# Engineering a minibinder against a winged helix-turn-helix regulator

The target was a winged helix-turn-helix transcriptional regulator from Pseudomonadota.

Target sequence: MAPPKPFYDAGDYPVGESIGFLVRQLKMSLTRCVDSAMACHGLTDAQWGPLLLIARGRACTAAALAQALELDAGAMTRTLDRLQAKGLIRRTRSRDDRRVWTLELTPAGERAAAQVPAGLAHANNVHLAGFERREFEQLRAYLVRMIDNGRRERAAAETAAGTGTAAGPSRGRPGPERRS

Starting binder sequence: DDAWDQVLAYFILDRIMDRHERRFDDDDLRGDPEYRRNRRTFFDFYDRMQDDALRGDFDAFDRDFDAFLDWLRSIR

Folding the sequences together gives this model.
């Protein structure tokens, strides 16, 4: 039941038609479309991520935000200063420790953050133009399966490098089934 | 089903990969036991968080992300 031959051969690898190249080109197109949608609302890619983290309570202080975004203190300060200058966030002192400043979205910041899901939906829907529901569901299923194949290969390579054993099946991470 | 949680989860996952892909997928370091251990731990966190997001279990996602950030600090 295995496929009779690999789909790609090193001897005549068709780079421009390969799945890897097509996926990179699609990612670039999606990213550009998202950037355009956010720019229409005055948000750069450096700005809408921080707004989401604050909106969902994942980062309540400048230090927590810098850690979550893995930015140095200078870069985080510049990002926060620009967001505050645009009226999108405000800082308030923590009642528990006056040395700590908490971050909150203003009403304008909440409205700006609300544009992010709409922009992402738009970018995806543009790239799915002309698809029927069944085609969309199958495409998504194919992409998930390819991701799972990559996970299994990564796990197998790590086991071979770490143990030196070829015996025994790999007990990869179980895939969760849907909960509902 | 909270669209905001989905957007945030995938933003976080994409950013994690963007910032750490080179660090934890470097063929030159595959012989180093500490590197192999850290690489395995990184992808275990990433795969778990991705599964959380696919299931729509954003409480689990948040717990796994907090644990990931704690672990990441411990290896610096």
């Amino acid at each position: 039941m295995a496929p009779p031959k690999p789909f790609y051969d090193a001897g005549d690898y068709p780079v421009g038609e390969s799945i890897g190249f097509l996926v990179r080109q699609l990612k670039m197109s999606l990213t550009r479309c998202v950037d355009s949608a956010m720019a229409c609302h005055g948000l750069t890619d450096a700005q809408w991520g921080p707004l989401l983290l604050i909106a969902r309570g994942r980062a309540c202080t400048a230090a927590a935000l810098a850690q979550a975004l893995e930015l140095d203190a200078g870069a985080m300060t510049r990002t926060l200063d620009r967001l505050q200058a645009k009226g999108l966030i405000r800082r308030t002192r923590s009642r528990d420790d006056r040395r700590v400043w908490t971050l909150e979205l203003t009403p304008a910041g909440e409205r700006a953050a609300a544009q992010v899901p709409a922009g992402l939906a738009h970018a995806n829907n543009v790239h799915l133009a002309g698809f029927e529901r069944r085609e969309f569901e199958q495409l998504r299923a194919y992409l998930v399966r390819m991701i799972d194949n990559g996970r299994r290969e990564r796990a197998a390579a790590e086991t071979a490098a770490g143990t030196g054993t070829a015996a025994g099946p790999s007990r990869g991470r179980p895939g969760p089934e849907r909960r509902s | 089903d909270d669209a905001w949680d989905q957007v945030l989860a995938y933003f976080i996952l994409d950013r994690i990969m963007d910032r750490h892909e080179r660090r934890f997928d470097d063929d030159d370091l595959r012989g180093d036991p500490e590197y192999r251990r850290n690489r395995r731990t990184f992808f275990d966190f990433y795969d778990r968080m991705q599964d959380d997001a696919l299931r729509g279990d954003f409480d689990a996602f948040d717990r796994d992300f907090d644990a990931f950030l704690d672990w990441l600090r411990s290896i610096r």

All structures and binding outcomes described here were computed predictions, not laboratory measurements.

## The second helix and the charged rim

The first binder mutant was p.Phe43Leu/p.Asp57Glu. Phe43 had rested against target Arg154, while binder Asp57 had no stable partner. The mutant ranked level with the starting design, which remained the incumbent. The binder shifted and neither new residue held a contact, suggesting that the ring was dispensable.

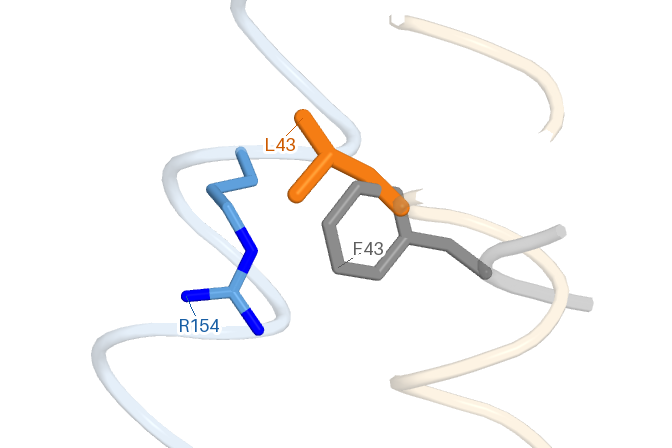
Replacement p.Phe43Leu near target Arg154, with the old side chain gray, the new one orange and target residues blue. These views use one predicted model apiece and draw its polar contacts as dashes; some don't hold up in repeat predictions, and the text doesn't count them.

In p.Arg19Glu/p.Arg36His/p.Asp66Ser, Arg19 had bonded to target Glu70 and the Leu69 backbone, Arg36 had touched target Ala161, and Asp66 had paired with target Arg58. This mutant ranked worse. It could not be placed reliably on the target, possibly because salt bridges were removed and a negative charge now faced target Glu70.

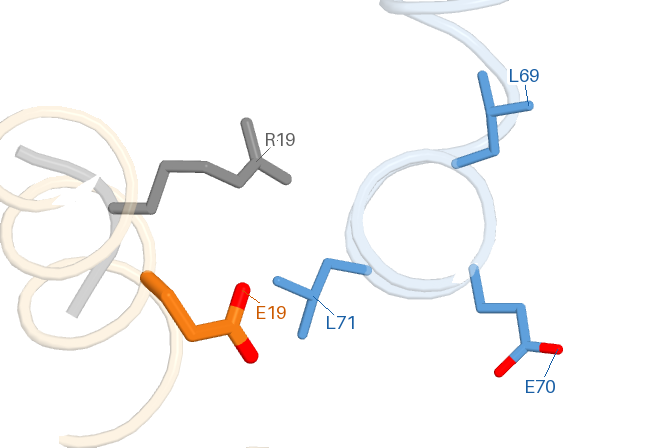
Replacement p.Arg19Glu beside target Leu69, Glu70 and Leu71.

Mutant p.Arg36Gln/p.Phe43Gln/p.Phe65Ala altered residues lying against target Ala161, Arg154, and both Arg58 and Ala68, respectively. It scored far below the incumbent. No dependable binding arrangement emerged. Since binder Phe43 had seemed dispensable, truncating Phe65 was a plausible, though unisolated, cause.

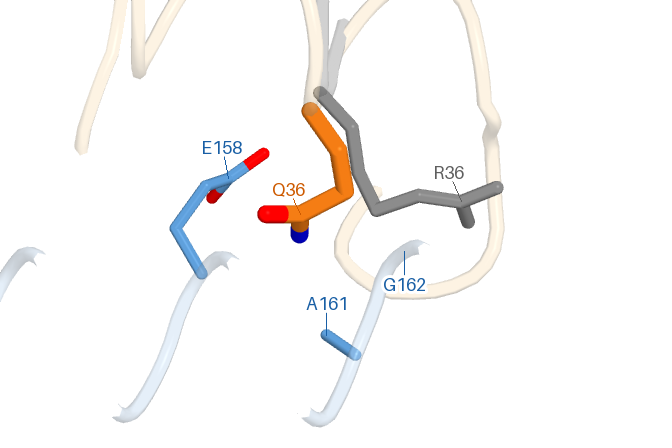
Replacement p.Arg36Gln, overlaid on the incumbent's pose, near target Glu158, Ala161 and Gly162.

Next, p.Arg40Leu/p.Asp44Ser replaced an arginine salt-bridged to target Glu158 and an aspartate without a regular partner. Predicted binding was essentially unchanged, and the incumbent stayed. Leu40 still leaned on target Glu158, so the charge pairing may have contributed little.

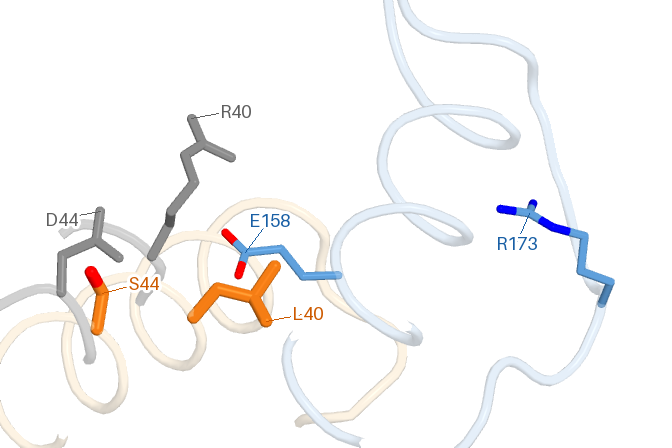
Replacements p.Arg40Leu/p.Asp44Ser with target Glu158 and Arg173.

## The first helix and the hydrophobic patch

Before p.Phe11Leu/p.Arg76Lys, Phe11 had covered target Trp48, Gly49 and Leu69, and Arg76 had paired with target Glu70. The mutant was a poorer predicted binder. Leu11 kept those neighbors and added target Leu52, but Lys76 disengaged, the pose moved, and binder Arg19 lost its bridge to target Glu70. Either the missing ring or the lost charge pairs could have been responsible.

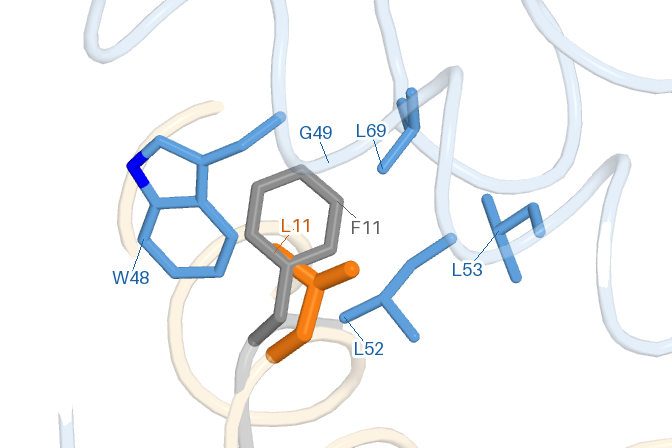
Replacement p.Phe11Leu among target Trp48, Gly49, Leu52 and Leu69.

In p.Asp5Gly/p.Val7Ala/p.His20Tyr, Asp5 had paired with target Arg56, Val7 had touched target Leu52, Pro117 and Leu120, and His20 had hydrogen-bonded to target Glu70. The mutant ranked better and became the incumbent. Gly5 made no lasting contact, Ala7 retained target Pro117, and Tyr20 lay against target Glu70 while bonding to the Gln67 backbone. The binder resettled, bringing Tyr10 onto target Leu120 and Ile16 onto target Ala68. The smaller alanine and longer tyrosine may together have permitted this seating.

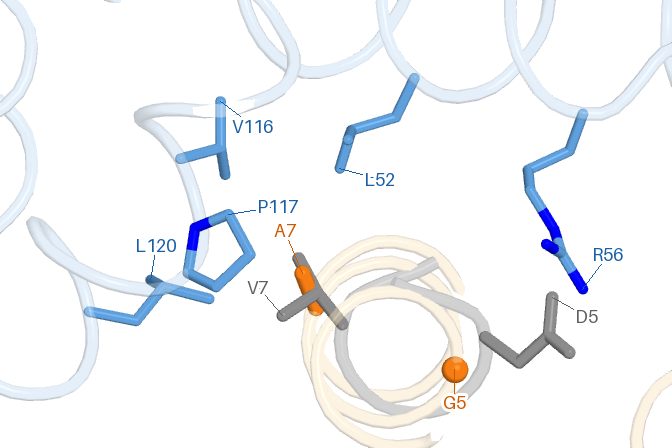
Replacements p.Val7Ala/p.Asp5Gly with target Leu52, Arg56, Pro117 and Leu120.

Mutant p.Trp4Ser/p.Leu8Ile/p.Arg15Phe followed. Trp4 had contacted target Leu52, Ala55 and Ala113, Leu8 had met target Leu52 and Arg56, and Arg15 had paired with target Asp35. It was predicted to bind far worse. In a shifted pose, Ser4 touched target Pro117, Ile8 kept its neighbors, and Phe15 met target Gly49 and Leu69, while binder Tyr10 left target Trp48 and Leu120. Losing both nonpolar bulk at position 4 and a salt bridge probably outweighed the new packing.

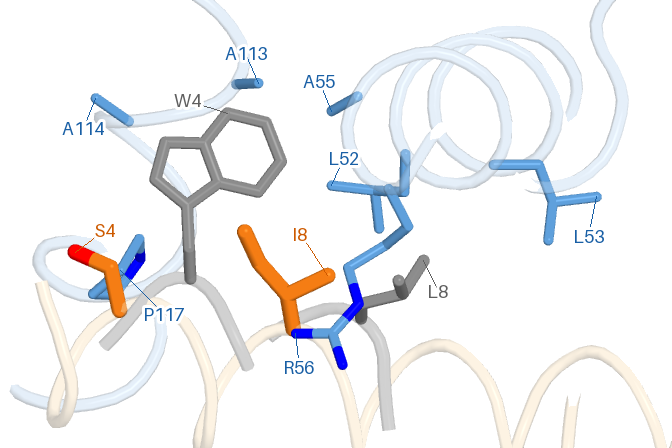
Replacements p.Trp4Ser/p.Leu8Ile near target Leu52, Arg56, Ala113 and Pro117.

Of the residues changed in p.Arg15Gly/p.Phe45Leu/p.Arg48Glu, only Arg15 had a regular partner, target Asp35. The mutant scored below the incumbent. None of the new residues engaged the target, and binder Ile16 came off target Ala68 and Leu69. Glycine removed the salt bridge and, being flexible, may also have loosened the helix.

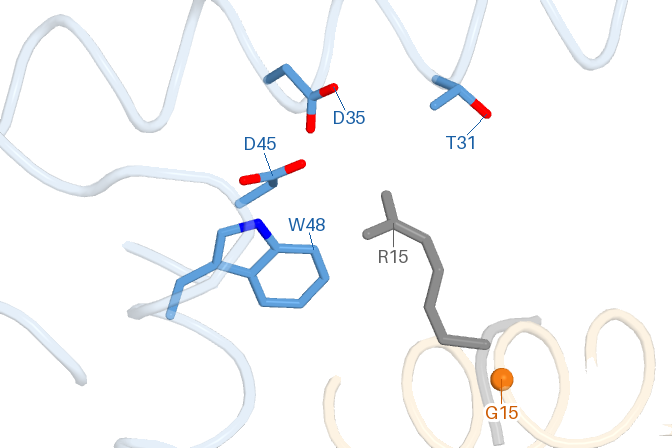
Replacement p.Arg15Gly with target Thr31, Asp35, Asp45 and Trp48.

## Around target Arg56 and Arg58

For p.Ala3Pro/p.Leu13Met/p.Asp62Phe, the prior contacts were Ala3 with target Pro117 and Asp62 with target Arg56 and Arg58, through salt bridges; binder Leu13 had none that persisted. This mutant scored above the incumbent and replaced it. Pro3 kept its neighbor, Met13 stayed unengaged, and Phe62 lay against target Arg58. Binder Asp2 now paired with target Arg56, and Leu8 reached target Leu53. Aromatic rings can stack favorably on arginine, which may have helped.

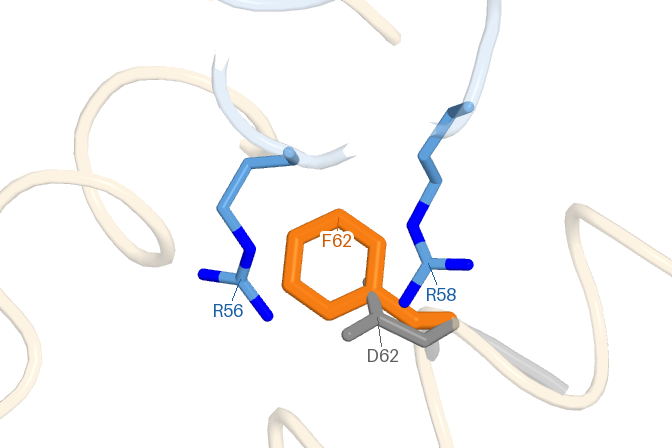
Replacement p.Asp62Phe beside target Arg56 and Arg58.

In p.Ala7Leu/p.Arg19Tyr/p.Asp47Glu, Ala7 had grazed the patch around target Pro117, Arg19 had bonded to the target Leu69 backbone, and Asp47 had bridged target Arg151 and Arg154. The combination ranked worse. Leu7 pressed on target Pro117 and Leu120, Tyr19 rested on target Leu69 and Glu70, and Glu47 kept only the bridge to target Arg154. The pose moved and binder Pro3 and Trp4 lost packing, perhaps because leucine wedged the helix away.

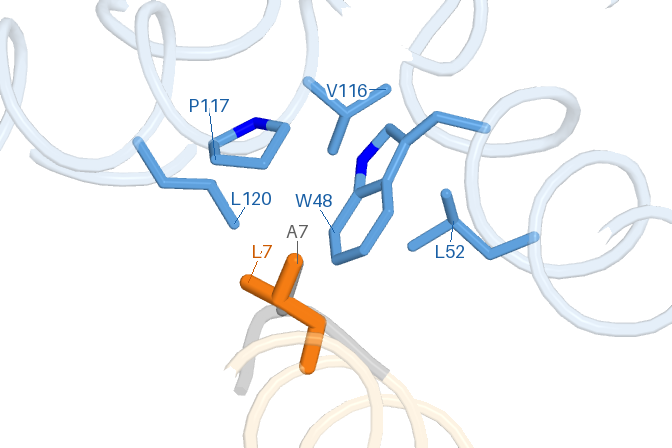
Replacement p.Ala7Leu among target Trp48, Leu52, Pro117 and Leu120.

Mutant p.Gly5Val/p.Phe11Ile/p.Asp51Glu changed a glycine skimming target Arg56, the ring covering target Trp48, Gly49, Leu53 and Leu69, and an aspartate paired with target Arg151. It was a poorer predicted binder. Val5 and Glu51 preserved those contacts, but Ile11 traded target Leu53 and Leu69 for Leu52, and binder Tyr10 left target Trp48. As with leucine earlier, an aliphatic side chain seemed an inadequate substitute for the flat ring.

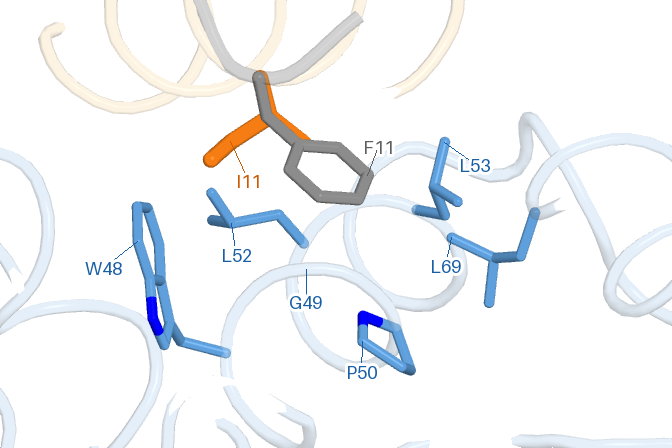
Replacement p.Phe11Ile among target Trp48, Gly49, Leu52, Leu53 and Leu69.

Before p.Asp2Met/p.Phe65Leu/p.Asp66Lys, the aspartates had paired with target Arg56 and Arg58, respectively, and Phe65 had brushed target Leu53. The mutant ranked far worse. Its placement was uncertain, leaving no trustworthy contacts. Removing acids and adding lysine beside the target arginines probably spoiled the charge match, and binder Phe65 may have supported the fold.

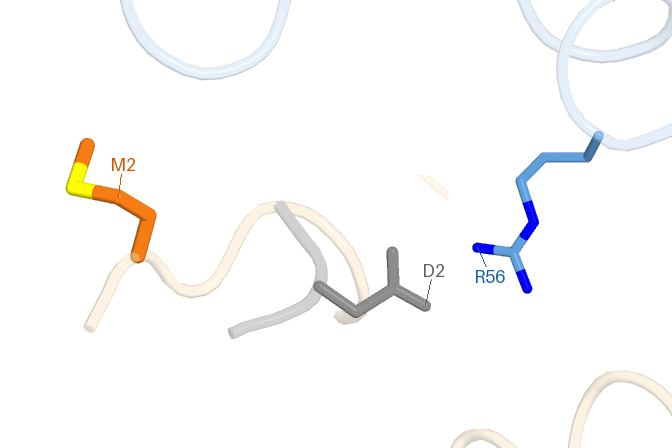
Replacement p.Asp2Met, overlaid on the incumbent's pose, beside target Arg56.

In p.Leu8Val/p.Ile16Tyr, Leu8 had spanned target Leu52, Leu53 and Arg56, and Ile16 had touched target Ala68. This pair scored below the incumbent. Val8 no longer reached target Leu53, although Tyr16 gained hydrogen bonds to the target backbone at Gln67 and Ala68. Valine, like the isoleucine tried earlier, branches near the backbone and may have suited this helical site less well than leucine.

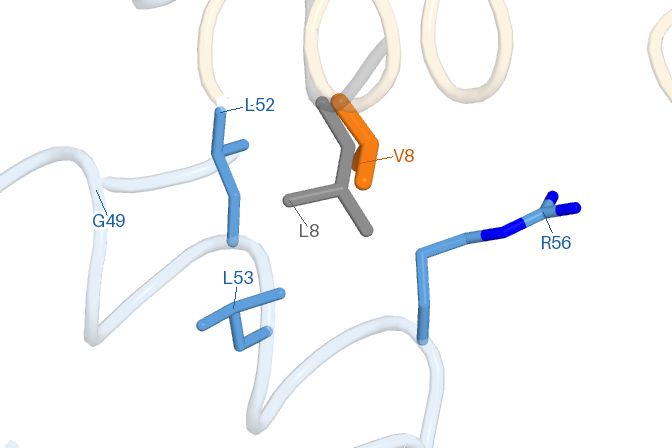
Replacement p.Leu8Val near target Gly49, Leu52, Leu53 and Arg56.

Mutant p.Gly5Asp/p.Arg76Gln replaced the glycine grazing target Arg56 and an arginine that by then lacked a partner. It ranked about equal to the incumbent and was not retained. Asp5 restored its bridge to target Arg56, while Gln76 stayed free. The bridge perhaps added little because binder Asp2 already paired with that arginine.

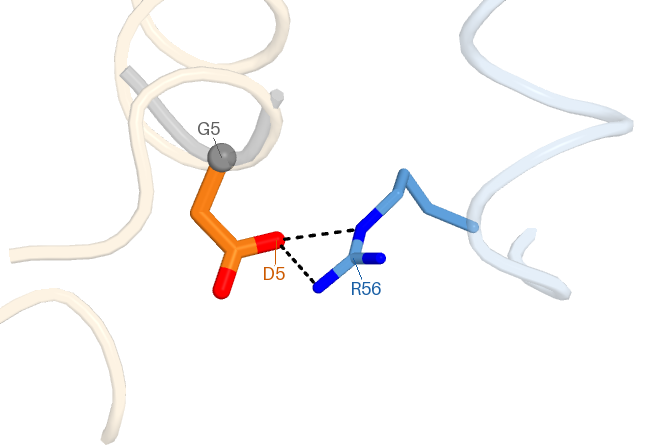
Replacement p.Gly5Asp beside target Arg56.

## The target's C-terminal helices

In p.Trp4Leu/p.Tyr46His, Trp4 had spread over target Ala55, Glu110, Ala113, Ala114 and Pro117, whereas binder Tyr46 had no stable contact. The mutant was predicted to bind better and became the incumbent. Leu4 kept only target Ala113 and Pro117, and His46 just grazed target Arg154. These sparser contacts did not explain the gain, and neither replacement could be credited alone.

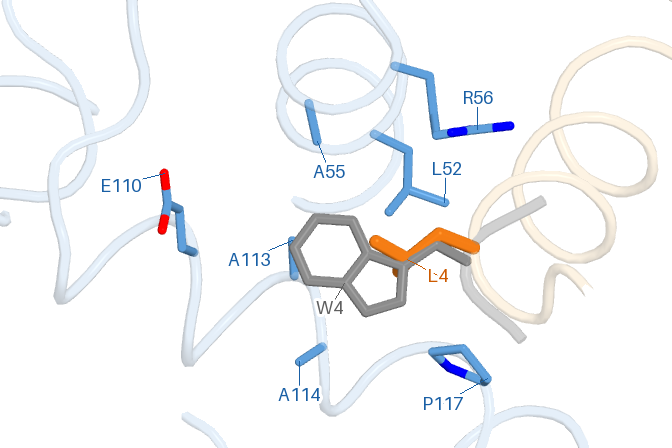
Replacement p.Trp4Leu with target Ala55, Glu110, Ala113, Ala114 and Pro117.

Before p.Gly5Asp/p.Asp14Thr/p.Leu54Ile, Gly5 had skimmed target Arg56, Asp14 had paired with target Lys27, and Leu54 had brushed target Arg140 and Val144. The ranking hardly moved, so the incumbent stood. In a shifted pose, Asp5 bridged to target Arg56, Thr14 disengaged, and Ile54 met target Val144 while its backbone bonded to target Arg140. Gains and losses may have canceled.

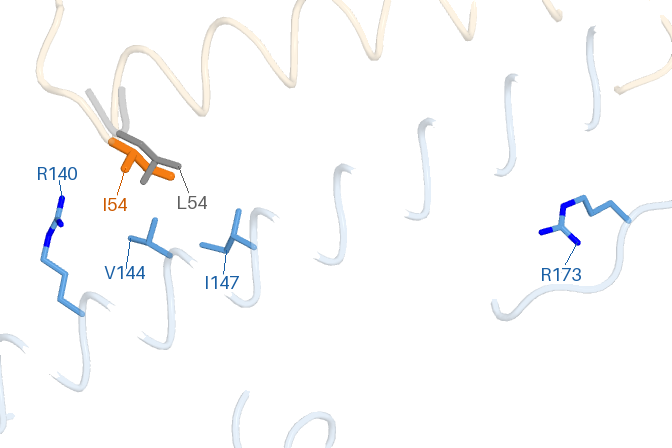
Replacement p.Leu54Ile near target Arg140, Val144 and Ile147.

## The whole interface

The best design carried p.Ala3Pro/p.Trp4Leu/p.Asp5Gly/p.Val7Ala/p.Leu13Met/p.His20Tyr/p.Tyr46His/p.Asp62Phe. It ranked far better than the starting binder, and its interface was predicted with confidence.

Final binder sequence: DDPLGQALAYFIMDRIMDRYERRFDDDDLRGDPEYRRNRRTFFDFHDRMQDDALRGDFDAFFRDFDAFLDWLRSIR

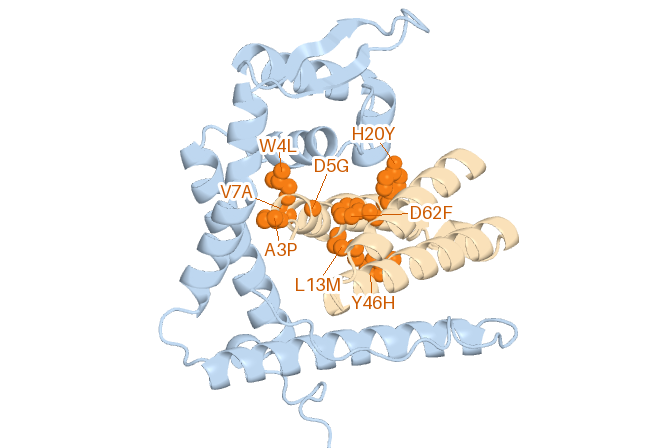
The final complex, with the target pale blue, the binder pale orange and side chains differing from the start as orange spheres.

Because replacements always came in groups, preferences at single positions remained inferences. The predictions favored a first helix fitted to the target's hydrophobic surface: phenylalanine at 11 against target Trp48, Gly49 and Leu69, leucine at 8 against target Leu52 and Leu53, and undisturbed packing by binder Tyr10 and Ile16. Near target Pro117, they favored a small residue at 7 and a nonpolar one at 4, where leucine sufficed.

Around this core, the favored binder kept arginines at 15 and 19 for target Asp45 and Glu70, and aspartates at 2 and 66 for target Arg56 and Arg58. It placed tyrosine at 20 by the target Gln67 backbone, phenylalanine at 62 against target Arg58, and acids at 47 and 51 facing target Arg154 and Arg151. The changes to avoid, judging by the poorer predicted binders, were serine at 4, bulk at 7, beta-branching at 8, loss of the rings at 11 or 65, and removal or reversal of the charges at 2, 15, 19 and 66.